Client: Which surface of the target does this nanobody cover? The target is UPF0235 protein KJ975_01490 from Myxococcota bacterium.

Target sequence: MWYAATEGSLTLEIKVFPKSPHSRLGPVDGGRLQVRIHAAPEDGAANAAVVALLARAFGVHQRAVTILLGQTSRMKSVRITGSSVDPAFFEEGFIDVKSK

Starting nanobody: QVQLVESGGGLVQAGGSLRLACIASGRTISSDIMAWFRQAPGKEREFVAAILPNGDIMYYGESVKGRFTISRDNAKNTVYLQMNRLKPEDTAVYFCAADLTGIPRRIRPSNYDFWGQGTQVTVSS

Consultant: It covers the edge of the strand from F94 to V97 and nearby helical residues, including R56 and F89. The binder's CDR2 region runs alongside that strand, making backbone hydrogen bonds. Every structure and binding change here is a computed prediction, not an observation. Numbering is sequential along each chain, with no antibody scheme, and each mutant is compared with the incumbent, the best design so far.

Client: What does T to G at position 101 do?

Consultant: The predicted effect is negative. The binder's T101, in CDR3, has no lasting contact with the target, and the mutant cannot be placed with confidence. No lost contact explains this, though glycine may loosen the loop.

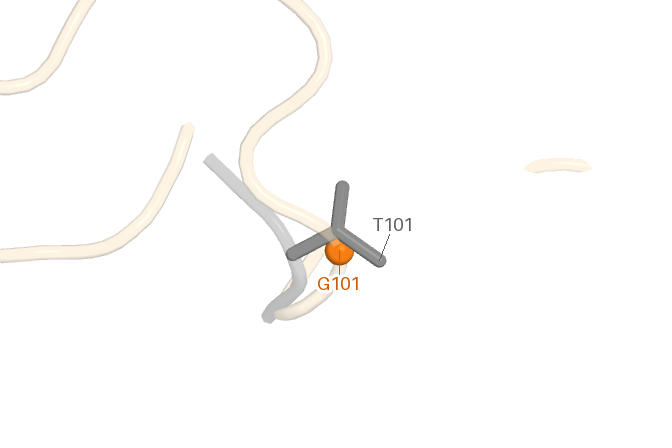
T to G at position 101, overlaid on the incumbent's pose, with the old side chain gray, the new one orange and no target residue near enough to appear in blue. These views use one predicted model apiece and draw its polar contacts as dashes; the text counts only contacts that most of the models share.

Client: And M to K at position 58?

Consultant: It has a negative predicted effect. The binder's M58, in CDR2, makes a backbone hydrogen bond with the target's D96 and rests against D96 and K98. The lysine mutant has no reliable pose. Lysine could pair with D96, but repulsion from K98 may outweigh that.

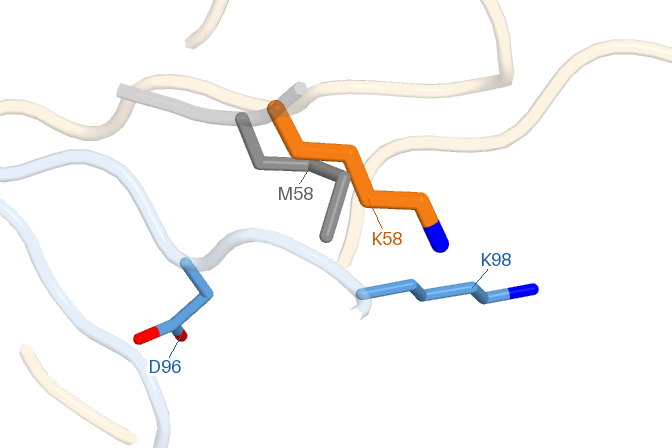
M to K at position 58, beside the target's D96 and K98.

Client: How about Y to F at position 59?

Consultant: Negative, the prediction says. The binder's Y59, also in CDR2, lies against the target's hydrophobic F89 and I95. Phenylalanine keeps the ring and should suit such neighbours, yet the complex becomes uncertain. The contacts don't say why.

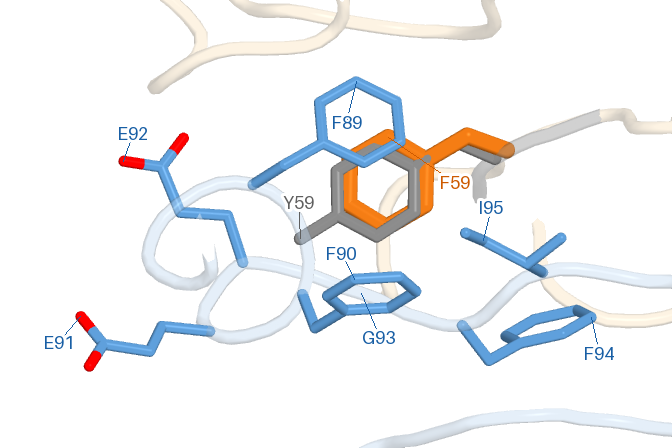
Y to F at position 59, with target residues including F89 and I95.

Client: What happens with R to S at position 108?

Consultant: The predicted effect is neutral, so the incumbent stays. Neither side chain at this CDR3 position holds a steady contact with the target. The binder's M58 and Y60 stop packing against the target's D96, at no apparent cost.

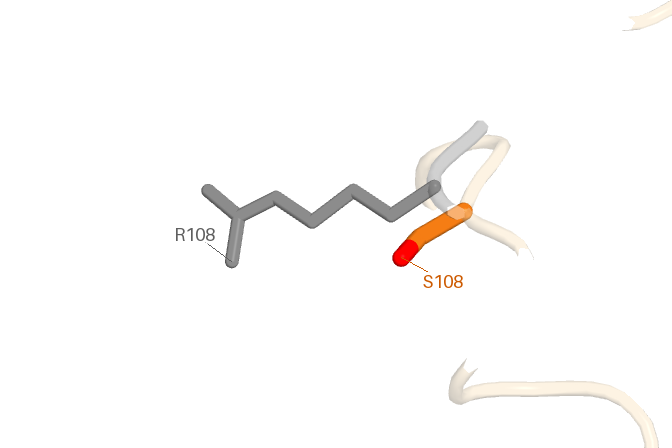
R to S at position 108, with no target residue near enough to draw.

Client: And I to T at position 107?

Consultant: Here the predicted effect is strongly negative. The binder's I107, in CDR3, presses against the target's F89, and with threonine no dependable pose emerges. Threonine is branched too, but smaller and polar, so it probably covers the aromatic ring poorly.

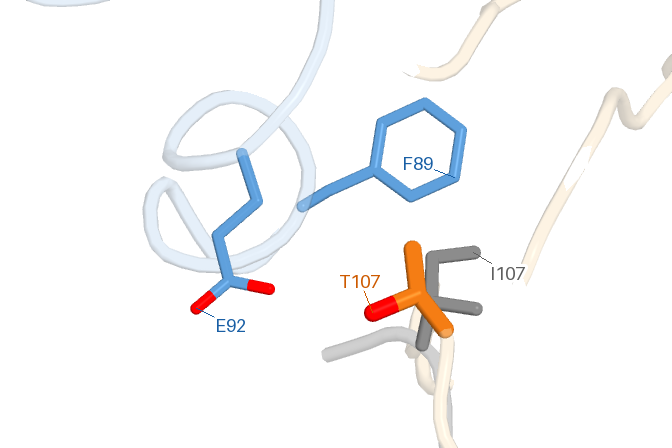
I to T at position 107, overlaid on the incumbent's pose, near the target's F89 and E92.

Client: Suppose we combine D to P at position 56 with I to K at position 57?

Consultant: The pair has a large negative predicted effect. In CDR2, the binder's D56 forms a salt bridge with the target's R56 and a backbone hydrogen bond with K98, while the binder's I57 leans on the target's I95. The mutant's placement is uncertain. Proline removes the charge and restricts the backbone, and lysine brings charge to a hydrophobic contact, but this mutant cannot apportion the blame.

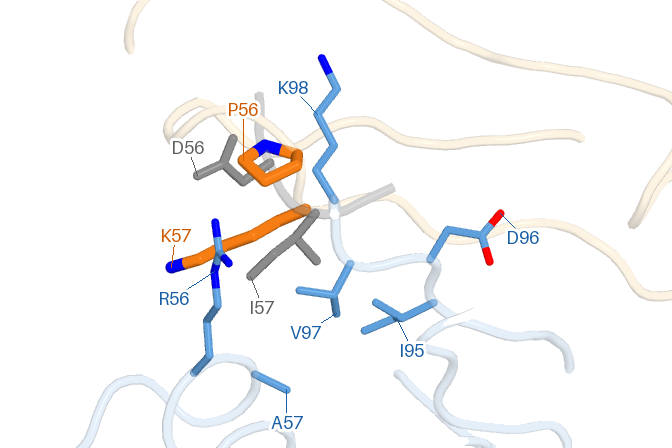
D to P at position 56 and I to K at position 57, overlaid on the incumbent's pose, with target residues including R56, I95 and K98.

Client: What about I to G at position 57, alone?

Consultant: Its predicted effect is negative. Where isoleucine packs against the target's I95, glycine only grazes I95, D96 and V97. The binder's L52 and I103 gain contacts with I95 and S84, respectively, but M58 and Y60 lose their packing on D96. A nonpolar side chain here seems to help seat CDR2 along the strand.

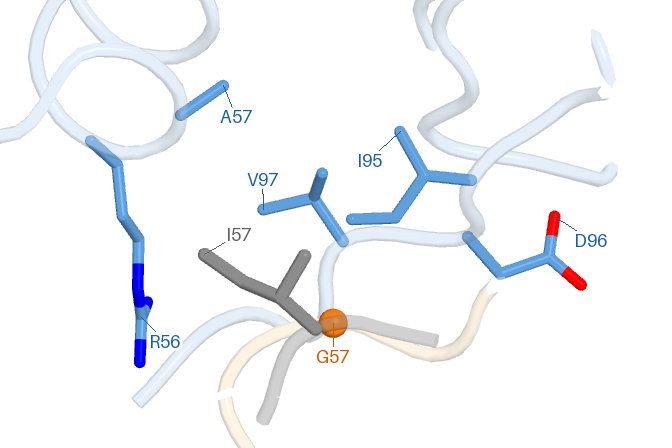
I to G at position 57, with target residues including I95, D96 and V97.

Client: How does N to S at position 54 fare?

Consultant: The predicted effect is positive, and this mutant becomes the incumbent. Neither asparagine nor serine keeps a contact with the target, so the interface doesn't explain the gain. Serine might suit the shape of the CDR2 loop better.

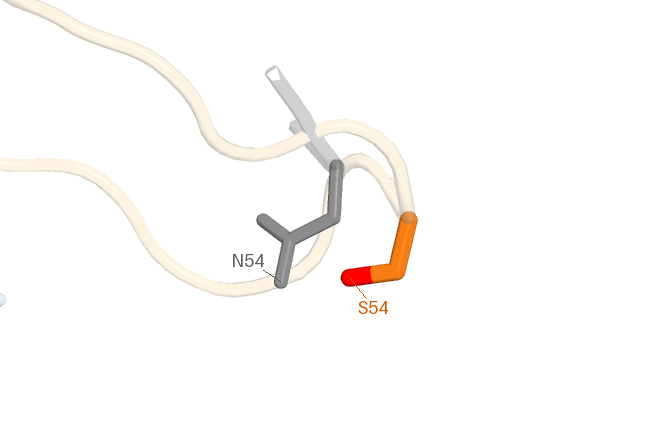
N to S at position 54, with no target residue near enough to draw.

Client: And Y to D at position 59?

Consultant: That edit is strongly negative in the prediction. The tyrosine's packing against the target's F89 and I95 gives way to an unresolved pose. Burying a carboxylate among hydrophobic side chains is costly, which is the likely cause.

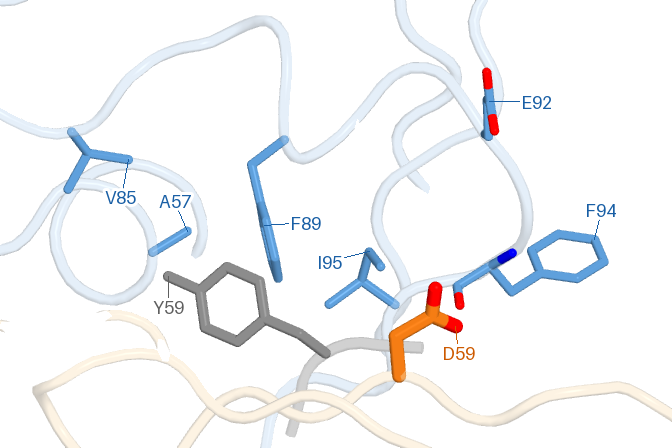
Y to D at position 59, with target residues including F89, E92 and I95.

Client: What of D to R at position 56?

Consultant: The predicted effect is negative and large. Aspartate provides the salt bridge to the target's R56 and the backbone bond to K98, whereas arginine yields no trustworthy pose. It presumably turns attraction into repulsion beside these two positive residues.

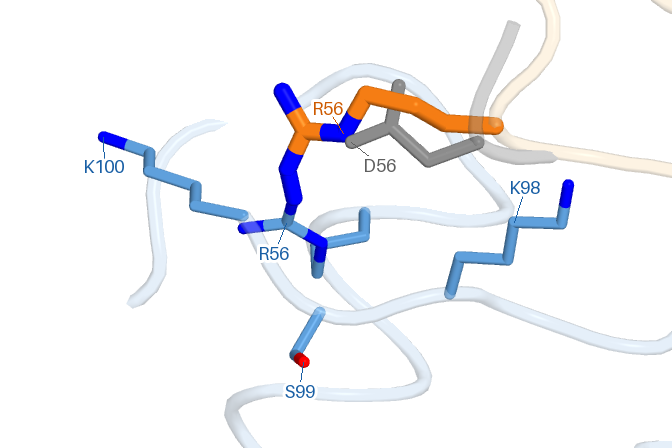
D to R at position 56, near the target's R56, K98, S99 and K100.

Client: And R to Y at position 106?

Consultant: The predicted effect is neutral, and the edit is not kept. In the incumbent, the binder's R106 in CDR3 forms a salt bridge with the target's D86. Tyrosine lies against V85 and F89 instead. Meanwhile the binder's R108 takes up a bridge to D86, and its I57 meets the target's R56. These exchanges may simply balance out.

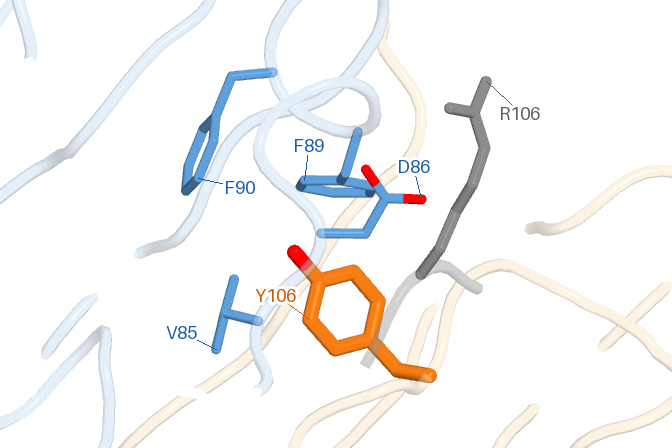
R to Y at position 106, with the incumbent overlaid on the new pose, near the target's V85, D86 and F89.

Client: What does P to L at position 104 bring?

Consultant: A negative predicted effect. The binder's P104, in CDR3, touches the target's V85. Leucine adds packing with F89 and backbone hydrogen bonds with S84 and D86, but the whole binder shifts. Its D56 loses the bridge to the target's R56 and moves its backbone bond from K98 to K100, while its I57 leaves V97. New backbone bonds, from binder M58 to K98 and from Y59's side chain to the target's A57, apparently fail to compensate. Proline may hold the loop in a shape compatible with the original strand pairing.

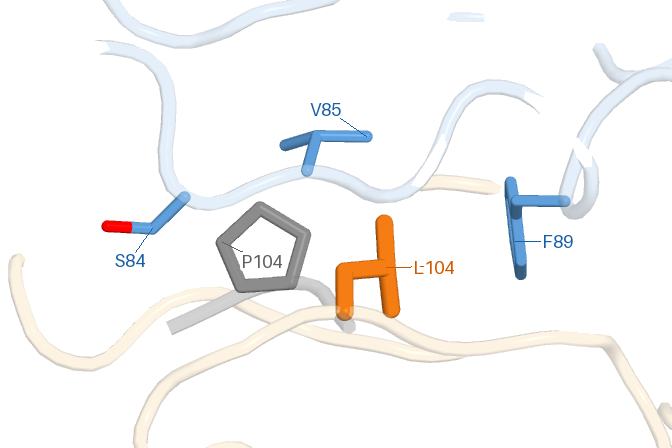
P to L at position 104, beside the target's S84, V85 and F89.

Client: How about I to R at position 57?

Consultant: The prediction shows a strongly negative effect. In this incumbent the binder's I57 rests on the target's V97, and the arginine mutant finds no convincing placement. A long positive side chain probably suits neither that nonpolar spot nor the target's nearby R56. With the glycine result, this suggests a need for hydrophobic bulk.

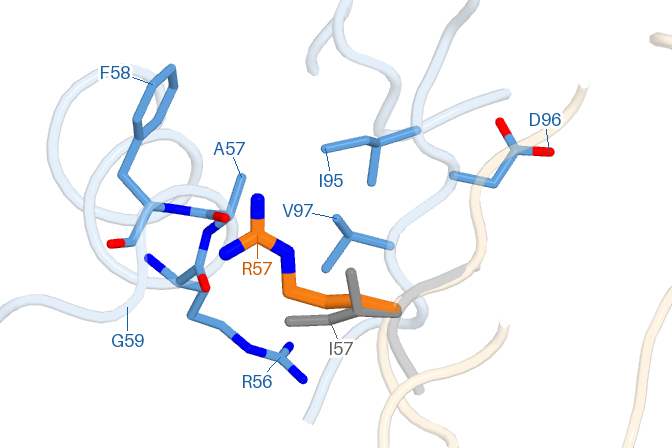
I to R at position 57, overlaid on the incumbent's pose, with target residues including R56, A57, I95 and V97.

Client: And Y to I at position 59?

Consultant: Its predicted effect is positive, giving a new incumbent that also keeps S54. Isoleucine retains the contacts with the target's F89 and I95 and adds G93. The binder's L52 now reaches F89, and its I107 reaches E92. Given the phenylalanine and aspartate results, the site seems to prefer a compact, branched hydrophobic side chain, perhaps because it lets neighbours move closer.

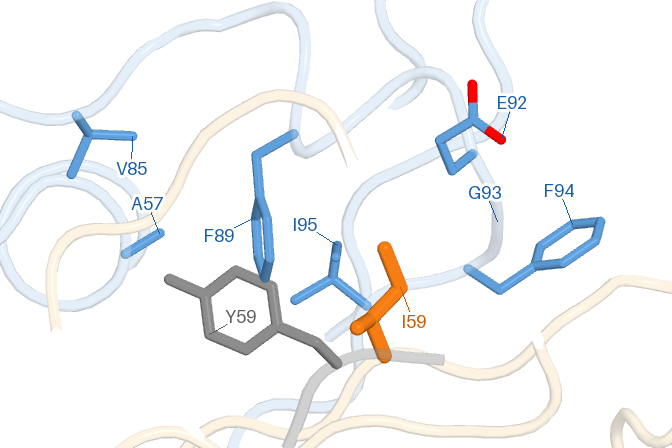
Y to I at position 59, with target residues including F89, G93 and I95.

Client: What if L to T at position 52 comes with I to V at position 59?

Consultant: Together they have a positive predicted effect, and both enter the incumbent. In CDR2, the binder's T52 touches the target's F89 as leucine does, and V59 keeps F89 and I95 but gives up G93. The binder's A50 also reaches F89, while D56 loses some packing against K98. Smaller side chains may let the F89 ring nestle in, though neither edit can be credited alone.

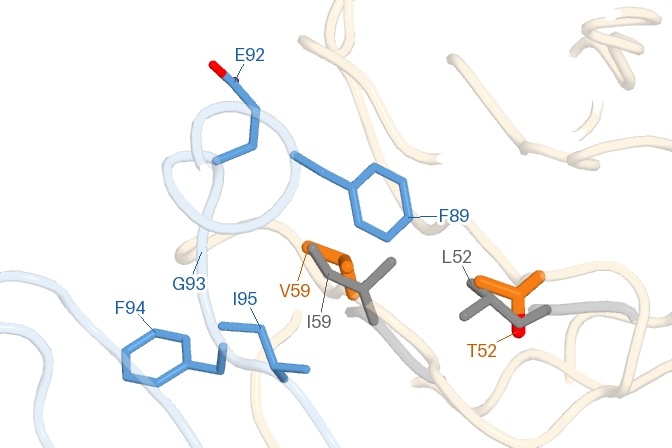
L to T at position 52 and I to V at position 59, with target residues including F89, G93 and I95.

Client: And P to V at position 104?

Consultant: The predicted effect is strongly negative. The binder's P104 now sits against the target's V85 and F89 and has a backbone hydrogen bond with D86. With valine the pose is in doubt. Since leucine also falls short, proline's rigid backbone probably matters more than hydrophobicity alone.

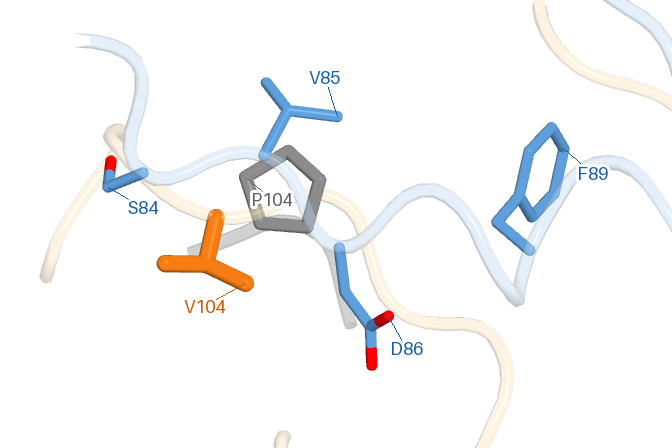
P to V at position 104, beside the target's S84, V85, D86 and F89.

Client: What about R to K at position 106?

Consultant: It comes out neutral in the prediction, so arginine stays. In this incumbent the binder's R106 touches the target's A88 and forms a salt bridge with E91. Lysine keeps only the A88 contact. As with tyrosine, losing this position's bridge seems to cost little.

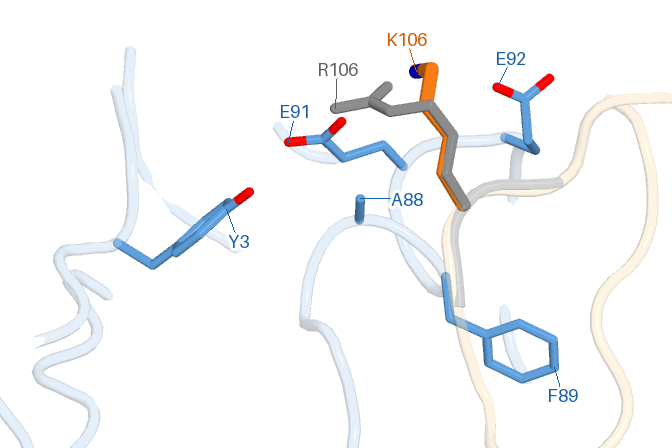
R to K at position 106, with target residues including A88, F89 and E91.

Client: And I to Y at position 33?

Consultant: A large negative effect is predicted. The binder's I33, in CDR1, just brushes the target's F89, and the tyrosine mutant has no credible pose. The bigger ring may crowd F89 or the binder residues around it.

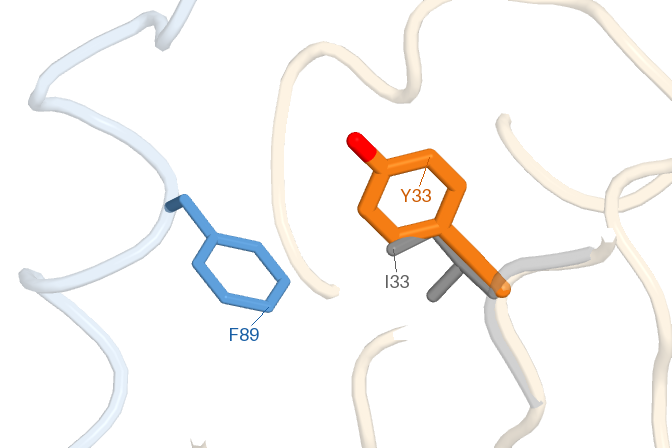
I to Y at position 33, overlaid on the incumbent's pose, near the target's F89.

Client: Which design is best overall?

Consultant: The one carrying L to T at position 52, N to S at position 54 and Y to V at position 59. Its predicted binding is far better than the start's, and its interface is modelled with confidence.

Final nanobody: QVQLVESGGGLVQAGGSLRLACIASGRTISSDIMAWFRQAPGKEREFVAAITPSGDIMVYGESVKGRFTISRDNAKNTVYLQMNRLKPEDTAVYFCAADLTGIPRRIRPSNYDFWGQGTQVTVSS

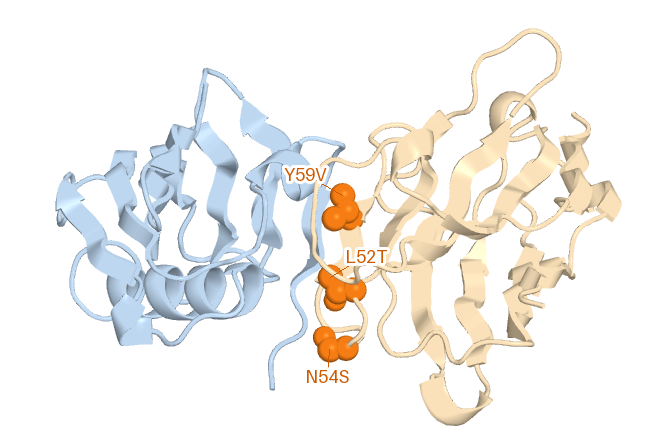
The final complex, with the target pale blue, the binder pale orange and side chains that differ from the start as orange spheres.

Client: So what does this target want from a binder?

Consultant: The predictions favor backbone pairing along its exposed edge, with binder D56, M58 and Y60 bonding to target K98, D96 and F94. They also favor a snug, largely nonpolar cradle for the target's F89, formed by binder A50, T52, V59, P104 and I107.

On the binder, that means aspartate at 56 facing the target's R56, hydrophobic bulk at 57, methionine over lysine at 58, and a compact branched hydrophobe at 59, with valine supported only alongside T52. Proline at 104 and isoleucine at 107 are preferred, as are serine at 54 and threonine at 101, though contacts explain neither of those two. Positions 106 and 108 tolerate the edits tried.

The predictions argue against positive charge at 56 through 58, an aromatic or acidic residue at 59, glycine at 57 or 101, a small polar residue at 107 and a bulky ring at 33. They also disfavor extra CDR3 contacts that come at the price of shifting the strand pairing.